The target is UPF0102 protein H9871_11185 from Nesterenkonia, possibly a single domain of it.

Target sequence: MRAKDHTGLLGEDIAAEFLIGLGYRVLERRWRTSRGELDLVVEDGRCLVAVEVKARRGRGFGHPLESIDQQKLRRLHLLVNEYAAQRRSWAAGCRVDVVSVVLGPGSLDGVIAPDIEYLQDVTL

Starting minibinder: MSRVEALERAYEEARGSLSEEQREGVEAAIEWLKEGANIIIHPADGESEAASSPIRRFLVEEAEKNQ

The predicted pose of the binder on its target:
């Protein structure tokens, strides 16, 4: 298993557990289409939420959320709407959230106190 | 009262209404905060009234106070 694959998987697991604790229900993990992939799809009451997870180890460079690619945001909005259409969901709406997970130093095999920054409803 | 102690109290009062999965998620977040984690939420408008979880409500309200 490659180290960066492990970091990404840990980040997604941490984000999912965090969101469940906030009251979300996880509907999908790594939902894929020919047009792209959603890291997580969660439900917040009647709203469908695509959650982009940004994970890294260590705090070496700026905030993970400072550089949010608008082309990626547009694609994420398109994908969550595609998800809603395919599931014939009665969602009140769709949105995109971003969760940043910074794994603490010395966390080789598991989670040691991750830093989490969560942006709800990131728009263009 | 510390941030963690306030959240633990809120959780104890609400835990009976939470699913097992939700309890595990809240407990994980509390453990992370005890270990010194920095957890910050940037909420959407109106989020605090919609929140169903004690940690979500706590973190959203804390974020609003620090704006």
């Amino acid at each position: 298993m490659r180290a960066k694959d492990h970091t990404g998987l840990l980040g997604e697991d941490i984000a999912a557990e965090f969101l469940i604790g906030l009251g979300y229900r996880v509907l999908e993990r790594r939902w894929r289409t020919s047009r792209g992939e959603l890291d997580l799809v969660v439900e917040d009451g009647r709203c469908l939420v695509a959650v982009e997870v940004k994970a890294r180890r260590g705090r070496g460079f700026g905030h993970p959320l400072e550089s949010i690619d608008q082309q990626k945001l547009r694609r994420l909005h398109l994908l969550v709407n595609e998800y809603a259409a395919q599931r014939r969901s009665w969602a009140a709406g769709c949105r995109v959230d971003v969760v940043s997970v910074v794994l603490g130093p010395g966390s080789l095999d598991g989670v040691i106190a991750p830093d989490i920054e969560y942006l709800q409803d990131v728009t263009l | 009262m510390s941030r963690v102690e306030a959240l633990e109290r809120a959780y104890e009062e609400a835990r009976g209404s939470l699913s097992e999965e939700q309890r595990e998620g809240v407990e994980a977040a509390i453990e992370w905060l005890k270990e010194g984690a920095n957890i910050i939420i940037h909420p959407a408008d109106g989020e605090s009234e919609a929140a169903s979880s004690p940690i979500r409500r706590f973190l959203v309200e804390e974020a609003e106070k620090n704006q």

All structures and binding outcomes here are predicted, and none has been measured experimentally.

## Mutant 1: I39M

Ile39, on the binder's strand, packs against target Phe18 and Ile116. What does methionine do here?

Result: Predicted affinity is essentially unchanged, and the starting design remains the incumbent. Met39 touches the same two residues, suggesting that another sizeable hydrophobic side chain can fill this space.

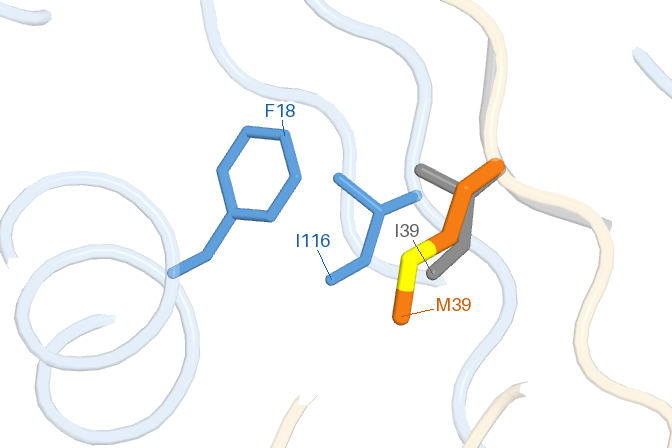
I39M beside target Phe18 and Ile116, with the old side chain gray, the new one orange and target residues blue. Only one of the repeated predictions is pictured each time, with dashes for its possible hydrogen bonds; the description keeps to bonds found in a majority of the models.

## Mutant 2: A28F

Ala28, in the binder's second helix, rests against target Glu17. How does an aromatic ring fare?

Result: Predicted affinity increases, and A28F is carried forward as the incumbent. Phe28 still contacts Glu17 and probably covers more of its nonpolar stem. Binder Glu24 now lies near Glu17 too, despite their like charges.

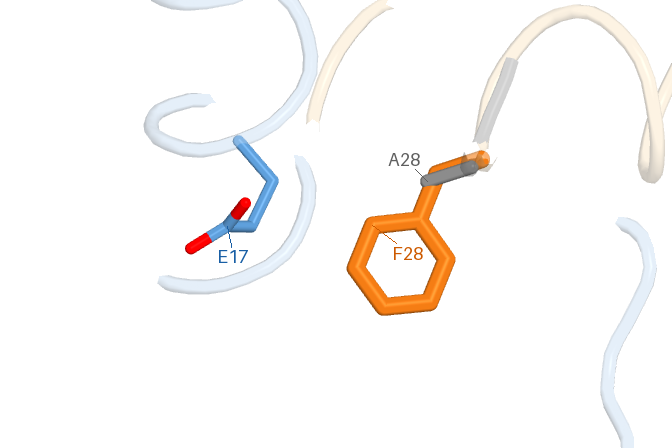
A28F with target Glu17.

## Mutant 3: E35M/A37P

Binder Glu35 packs on target Ala113, while binder Ala37 grazes Ala113, Pro114 and Asp115. What follows from substituting both?

Result: The mutant falls far behind in the prediction, with no reliable placement on the target. Proline may distort the loop leading into the binder's strand, but neither substitution is tested alone.

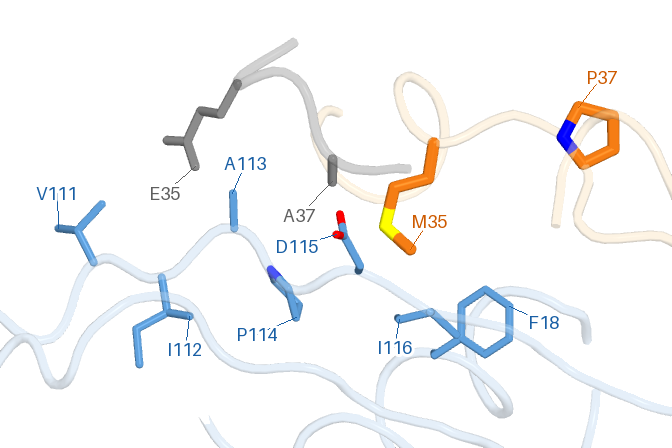
E35M/A37P laid onto the earlier design's pose, near target Ala113, Pro114 and Asp115.

## Mutant 4: H42R/P43N

Binder His42 hydrogen-bonds to target Glu117, packs on it and Leu119, and pairs its backbone with Tyr118 and Gln120. Binder Pro43 just brushes Gln120. How do arginine and asparagine compare?

Result: The modelled interaction gets much weaker, and no dependable pose emerges. Arginine could complement Glu117 in charge, so the trouble may be its shape or the loss of proline's rigidity.

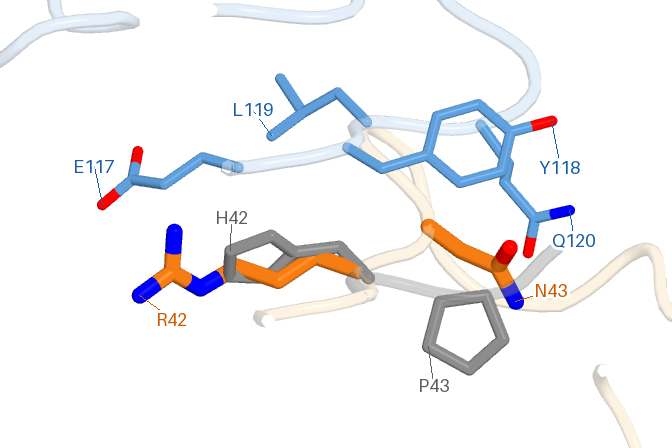
H42R/P43N with target Glu117, Tyr118, Leu119 and Gln120.

## Mutant 5: H42Y

What if only binder His42, which lies against target Glu117 and Leu119, changes to tyrosine?

Result: Predicted affinity decreases. Tyr42 keeps histidine's contacts, including the hydrogen bond, but binder Phe28 loses touch with target Glu17. The larger ring may nudge the binder out of position.

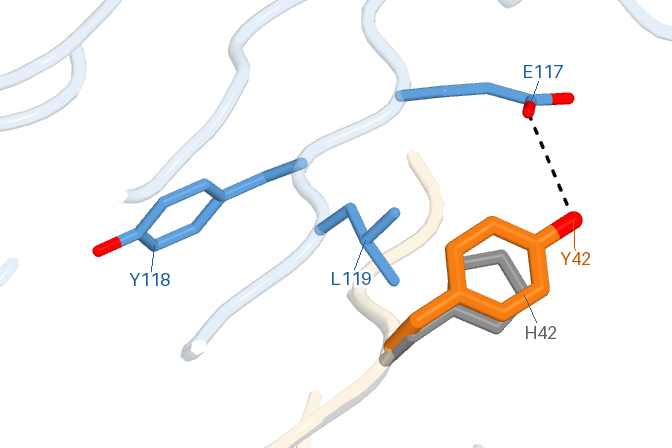
H42Y with target Glu117, Tyr118 and Leu119.

## Mutant 6: F58W

Phe58, in the binder's third helix, has no consistent contact with the target. What does tryptophan change?

Result: The modelled interaction gets much weaker. Trp58 makes no lasting contact either. Binder Leu59 leaves target Phe18 and binder Arg56 loses its hydrogen bond to target Leu22, though binder Ile41 and Ser53 gain contacts. The bulkier ring may unsettle the helix's packing.

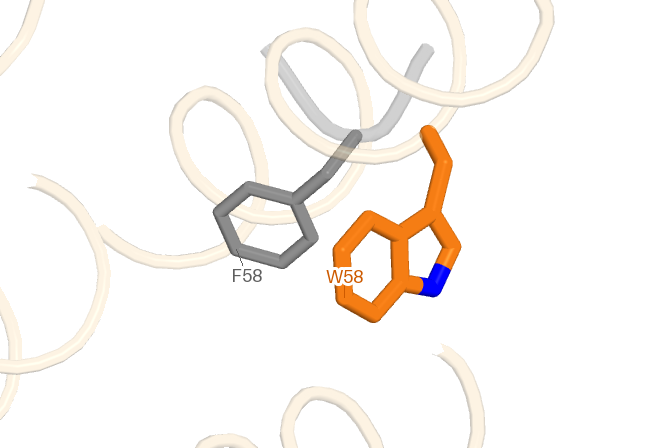
F58W, with no target residue close enough to draw.

## Mutant 7: E21R/A44E

Binder Glu21 packs on target Ile20, and binder Ala44 makes a backbone hydrogen bond with target Gln120. What is the effect of this pair?

Result: Predicted affinity decreases sharply. Arg21 only skims Ile20, and Glu44 packs on Gln120 without that hydrogen bond. Binder His42 also loses its backbone pairing with Gln120, although binder Arg56 gains a bond there. Fraying at the strand's end is a plausible cause.

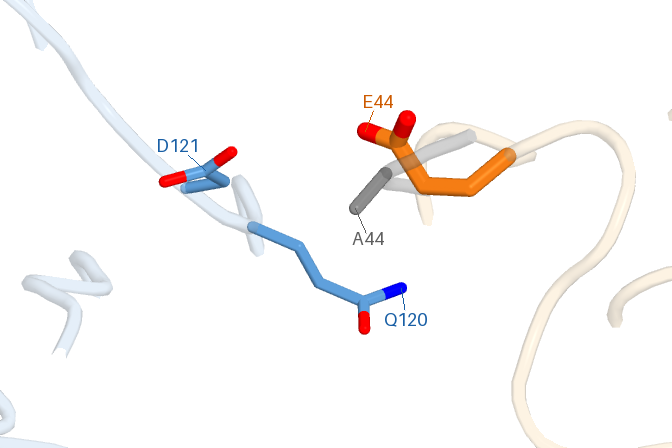
A44E with target Gln120 and Asp121.

## Mutant 8: S53M

Binder Ser53, in the third helix, hydrogen-bonds to the backbone of target Gly21 and touches Leu22. How does methionine compare?

Result: The mutant draws level in the prediction, so the incumbent stays. Met53 packs on Leu22 and Gly23, which perhaps offsets the lost hydrogen bond.

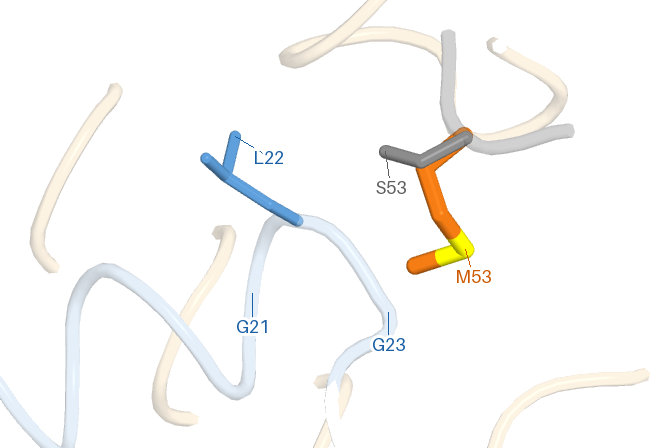
S53M with target Gly21, Leu22 and Gly23.

## Mutant 9: I40V/H42L

Binder Ile40 pairs its backbone with target Ile116 and Tyr118, and binder His42 hydrogen-bonds to target Glu117. What happens with valine and leucine?

Result: This pair comes out far behind in the prediction. Both retain their backbone pairing, but Leu42 packs only on target Leu119 and cannot hydrogen-bond to Glu117. Binder Arg56 also loses a salt bridge with target Asp44. Losing these polar contacts probably matters, though Val40 may contribute.

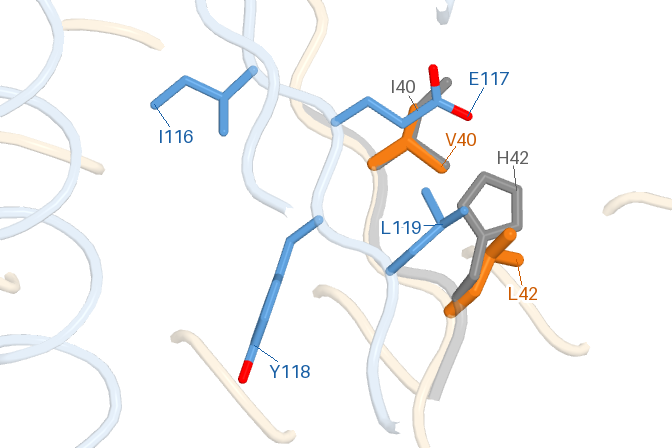
I40V/H42L with target Ile116, Glu117, Tyr118 and Leu119.

## Mutant 10: P43H

Binder Pro43, just past the strand, lightly contacts target Gln120. Does histidine alter the picture?

Result: The modelled interaction holds steady, and the incumbent is retained. His43 hydrogen-bonds to Gln120, and binder Trp32 and Ile41 reach target Phe18. However, binder Ala44 and Ser53 lose their hydrogen bonds, so gains and losses seem to cancel.

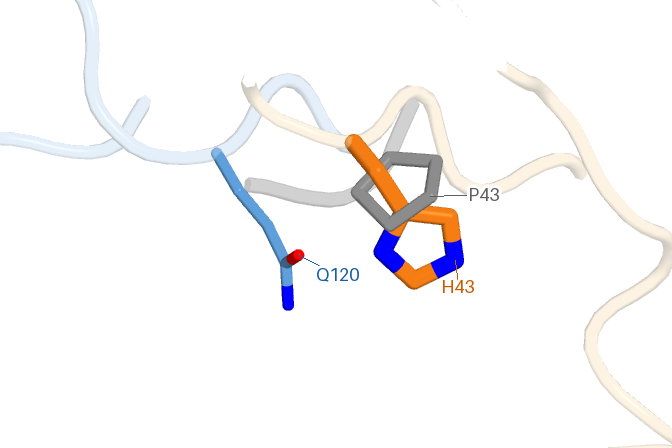
P43H with target Gln120.

## Mutant 11: S53Y/I55M

Binder Ser53 and Ile55 both touch target Leu22, and Ser53 bonds to the backbone of Gly21. How do tyrosine and methionine fare?

Result: Predicted affinity decreases steeply. Tyr53 keeps only the Leu22 contact, Met55 has no stable partner, and binder Leu59 leaves target Phe18. Since S53M loses the same hydrogen bond without cost, poorer hydrophobic packing is the likelier explanation.

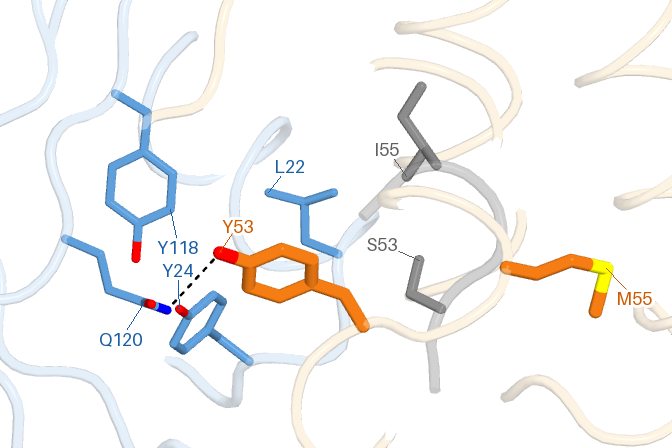
S53Y/I55M near target Leu22 and Tyr24, with the old binder laid onto the new pose.

## Mutant 12: E24D/N38R

Binder Glu24 sits near the like-charged target Glu17, while binder Asn38 makes backbone hydrogen bonds with target Asp115 and Ile116. What do aspartate and arginine bring?

Result: The modelled interaction gets far weaker. Asp24 hardly reaches Glu17, and Arg38 keeps the backbone bonds while packing on Asp115. These local changes do not explain the drop, though binder Ala44 and Leu59 lose contacts elsewhere.

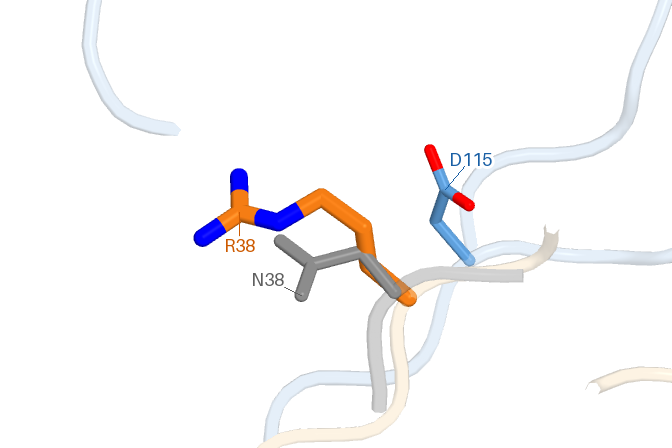
N38R with target Asp115.

## Mutant 13: I55F/R56Y

Binder Ile55 packs on target Leu22. Binder Arg56 packs on and hydrogen-bonds to target Leu22 and Tyr24, and forms a salt bridge with Asp44. What do two aromatics do here?

Result: They come out far behind in the prediction. Phe55 covers target Gly21 and Leu22, while Tyr56 touches Leu22 and bonds to Gln120. These contacts apparently cannot replace arginine's polar network, although the added bulk could also be responsible.

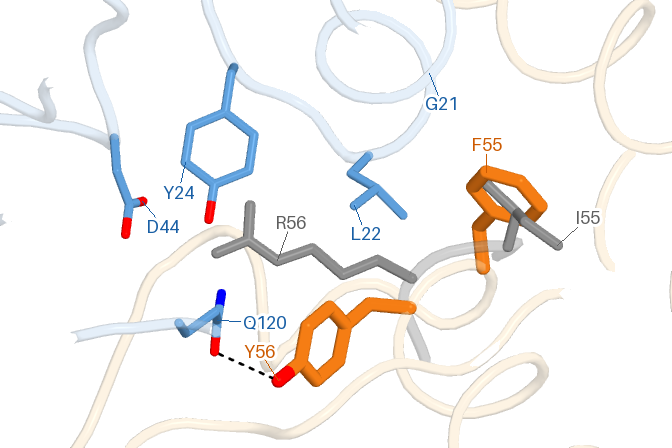
I55F/R56Y with target Gly21, Leu22, Tyr24, Asp44 and Gln120.

## Mutant 14: I39S

Binder Ile39 lies against target Phe18 and Ile116. What happens with serine?

Result: Predicted affinity decreases greatly, and the binder finds no trustworthy pose. Given that methionine is tolerated, small, polar serine probably leaves a hydrophobic space unfilled.

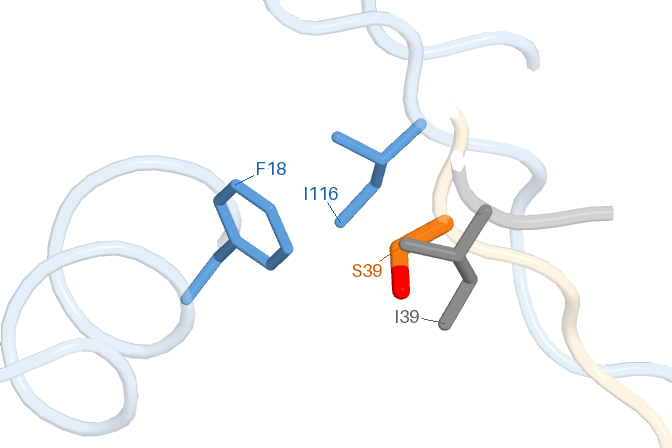
I39S with target Phe18 and Ile116.

## Mutant 15: I39V/I41K

Binder Ile39 contacts target Phe18 and Ile116, and binder Ile41 packs on target Tyr118. How does the strand respond to valine and lysine?

Result: The modelled interaction gets much weaker, leaving the binder's placement uncertain. Valine removes bulk and lysine brings charge to a hydrophobic face, and either could be the cause.

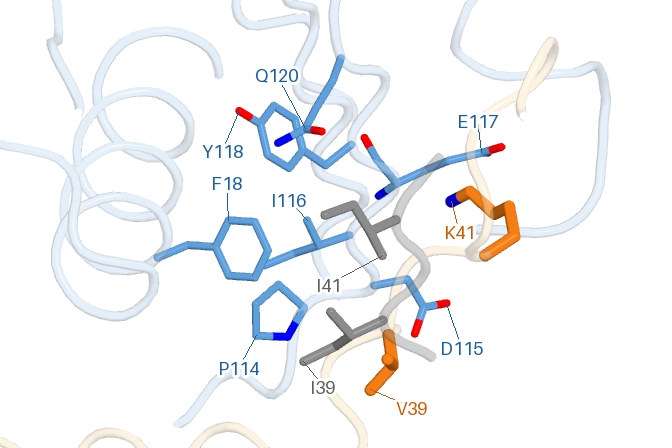
I39V/I41K laid onto the earlier design's pose, near target Phe18, Ile116 and Tyr118.

## Mutant 16: P54R/F58W

Neither Pro54 nor Phe58, both in the binder's third helix, touches the target consistently. What do arginine and tryptophan do together?

Result: The mutant comes out ahead in the prediction and becomes the incumbent. The pose shifts: Arg54 packs on target Leu22 and hydrogen-bonds to Gln120, while Trp58 covers Gly21, Leu22 and Gly23. Binder Trp32 and Ile41 gain contact with target Phe18, and binder Ser53 lets go of the target. Since F58W alone is strongly disfavored, P54R seems to let the helix settle where tryptophan is useful. P54R is not tested alone.

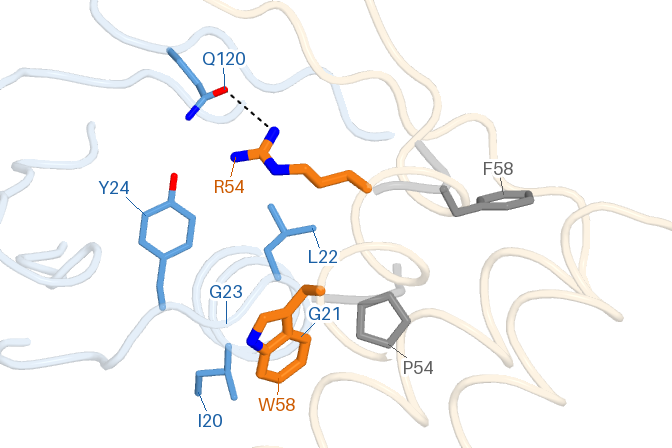
P54R/F58W near target Gly21, Leu22, Gly23 and Gln120, with the old binder laid onto the new pose.

## What the target wants

The best design overall carries A28F/P54R/F58W and has higher predicted affinity than the start.

Final sequence: MSRVEALERAYEEARGSLSEEQREGVEFAIEWLKEGANIIIHPADGESEAASSRIRRWLVEEAEKNQ

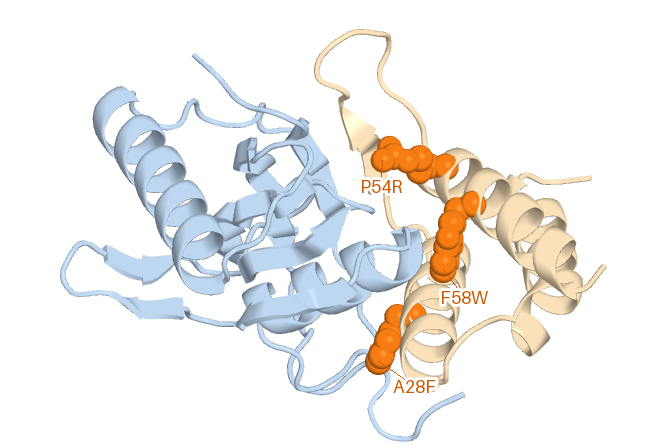
The final complex, with the target pale blue, the binder pale orange and side chains that differ from the start as orange spheres.

The predictions favor a binder strand, residues 38 to 42, that pairs with the target's backbone from Asp115 to Gln120. Position 39 needs a sizeable hydrophobic side chain, isoleucine or methionine, against target Phe18 and Ile116. Binder Ile41 and Trp32 extend that nonpolar patch, and histidine is the best residue tried at 42, beside target Glu117.

On the binder's helices, the predictions favor phenylalanine at 28 against target Glu17, and Arg54 together with Trp58, alongside Ile55, around target Leu22. Binder positions 43 and 53 tolerate histidine and methionine, respectively.

The substitutions to avoid in the binder are serine at 39, tyrosine at 42, and Trp58 without Arg54. Proline at 37, lysine at 41 and tyrosine at 56 are also suspect, though each is seen only alongside another substitution.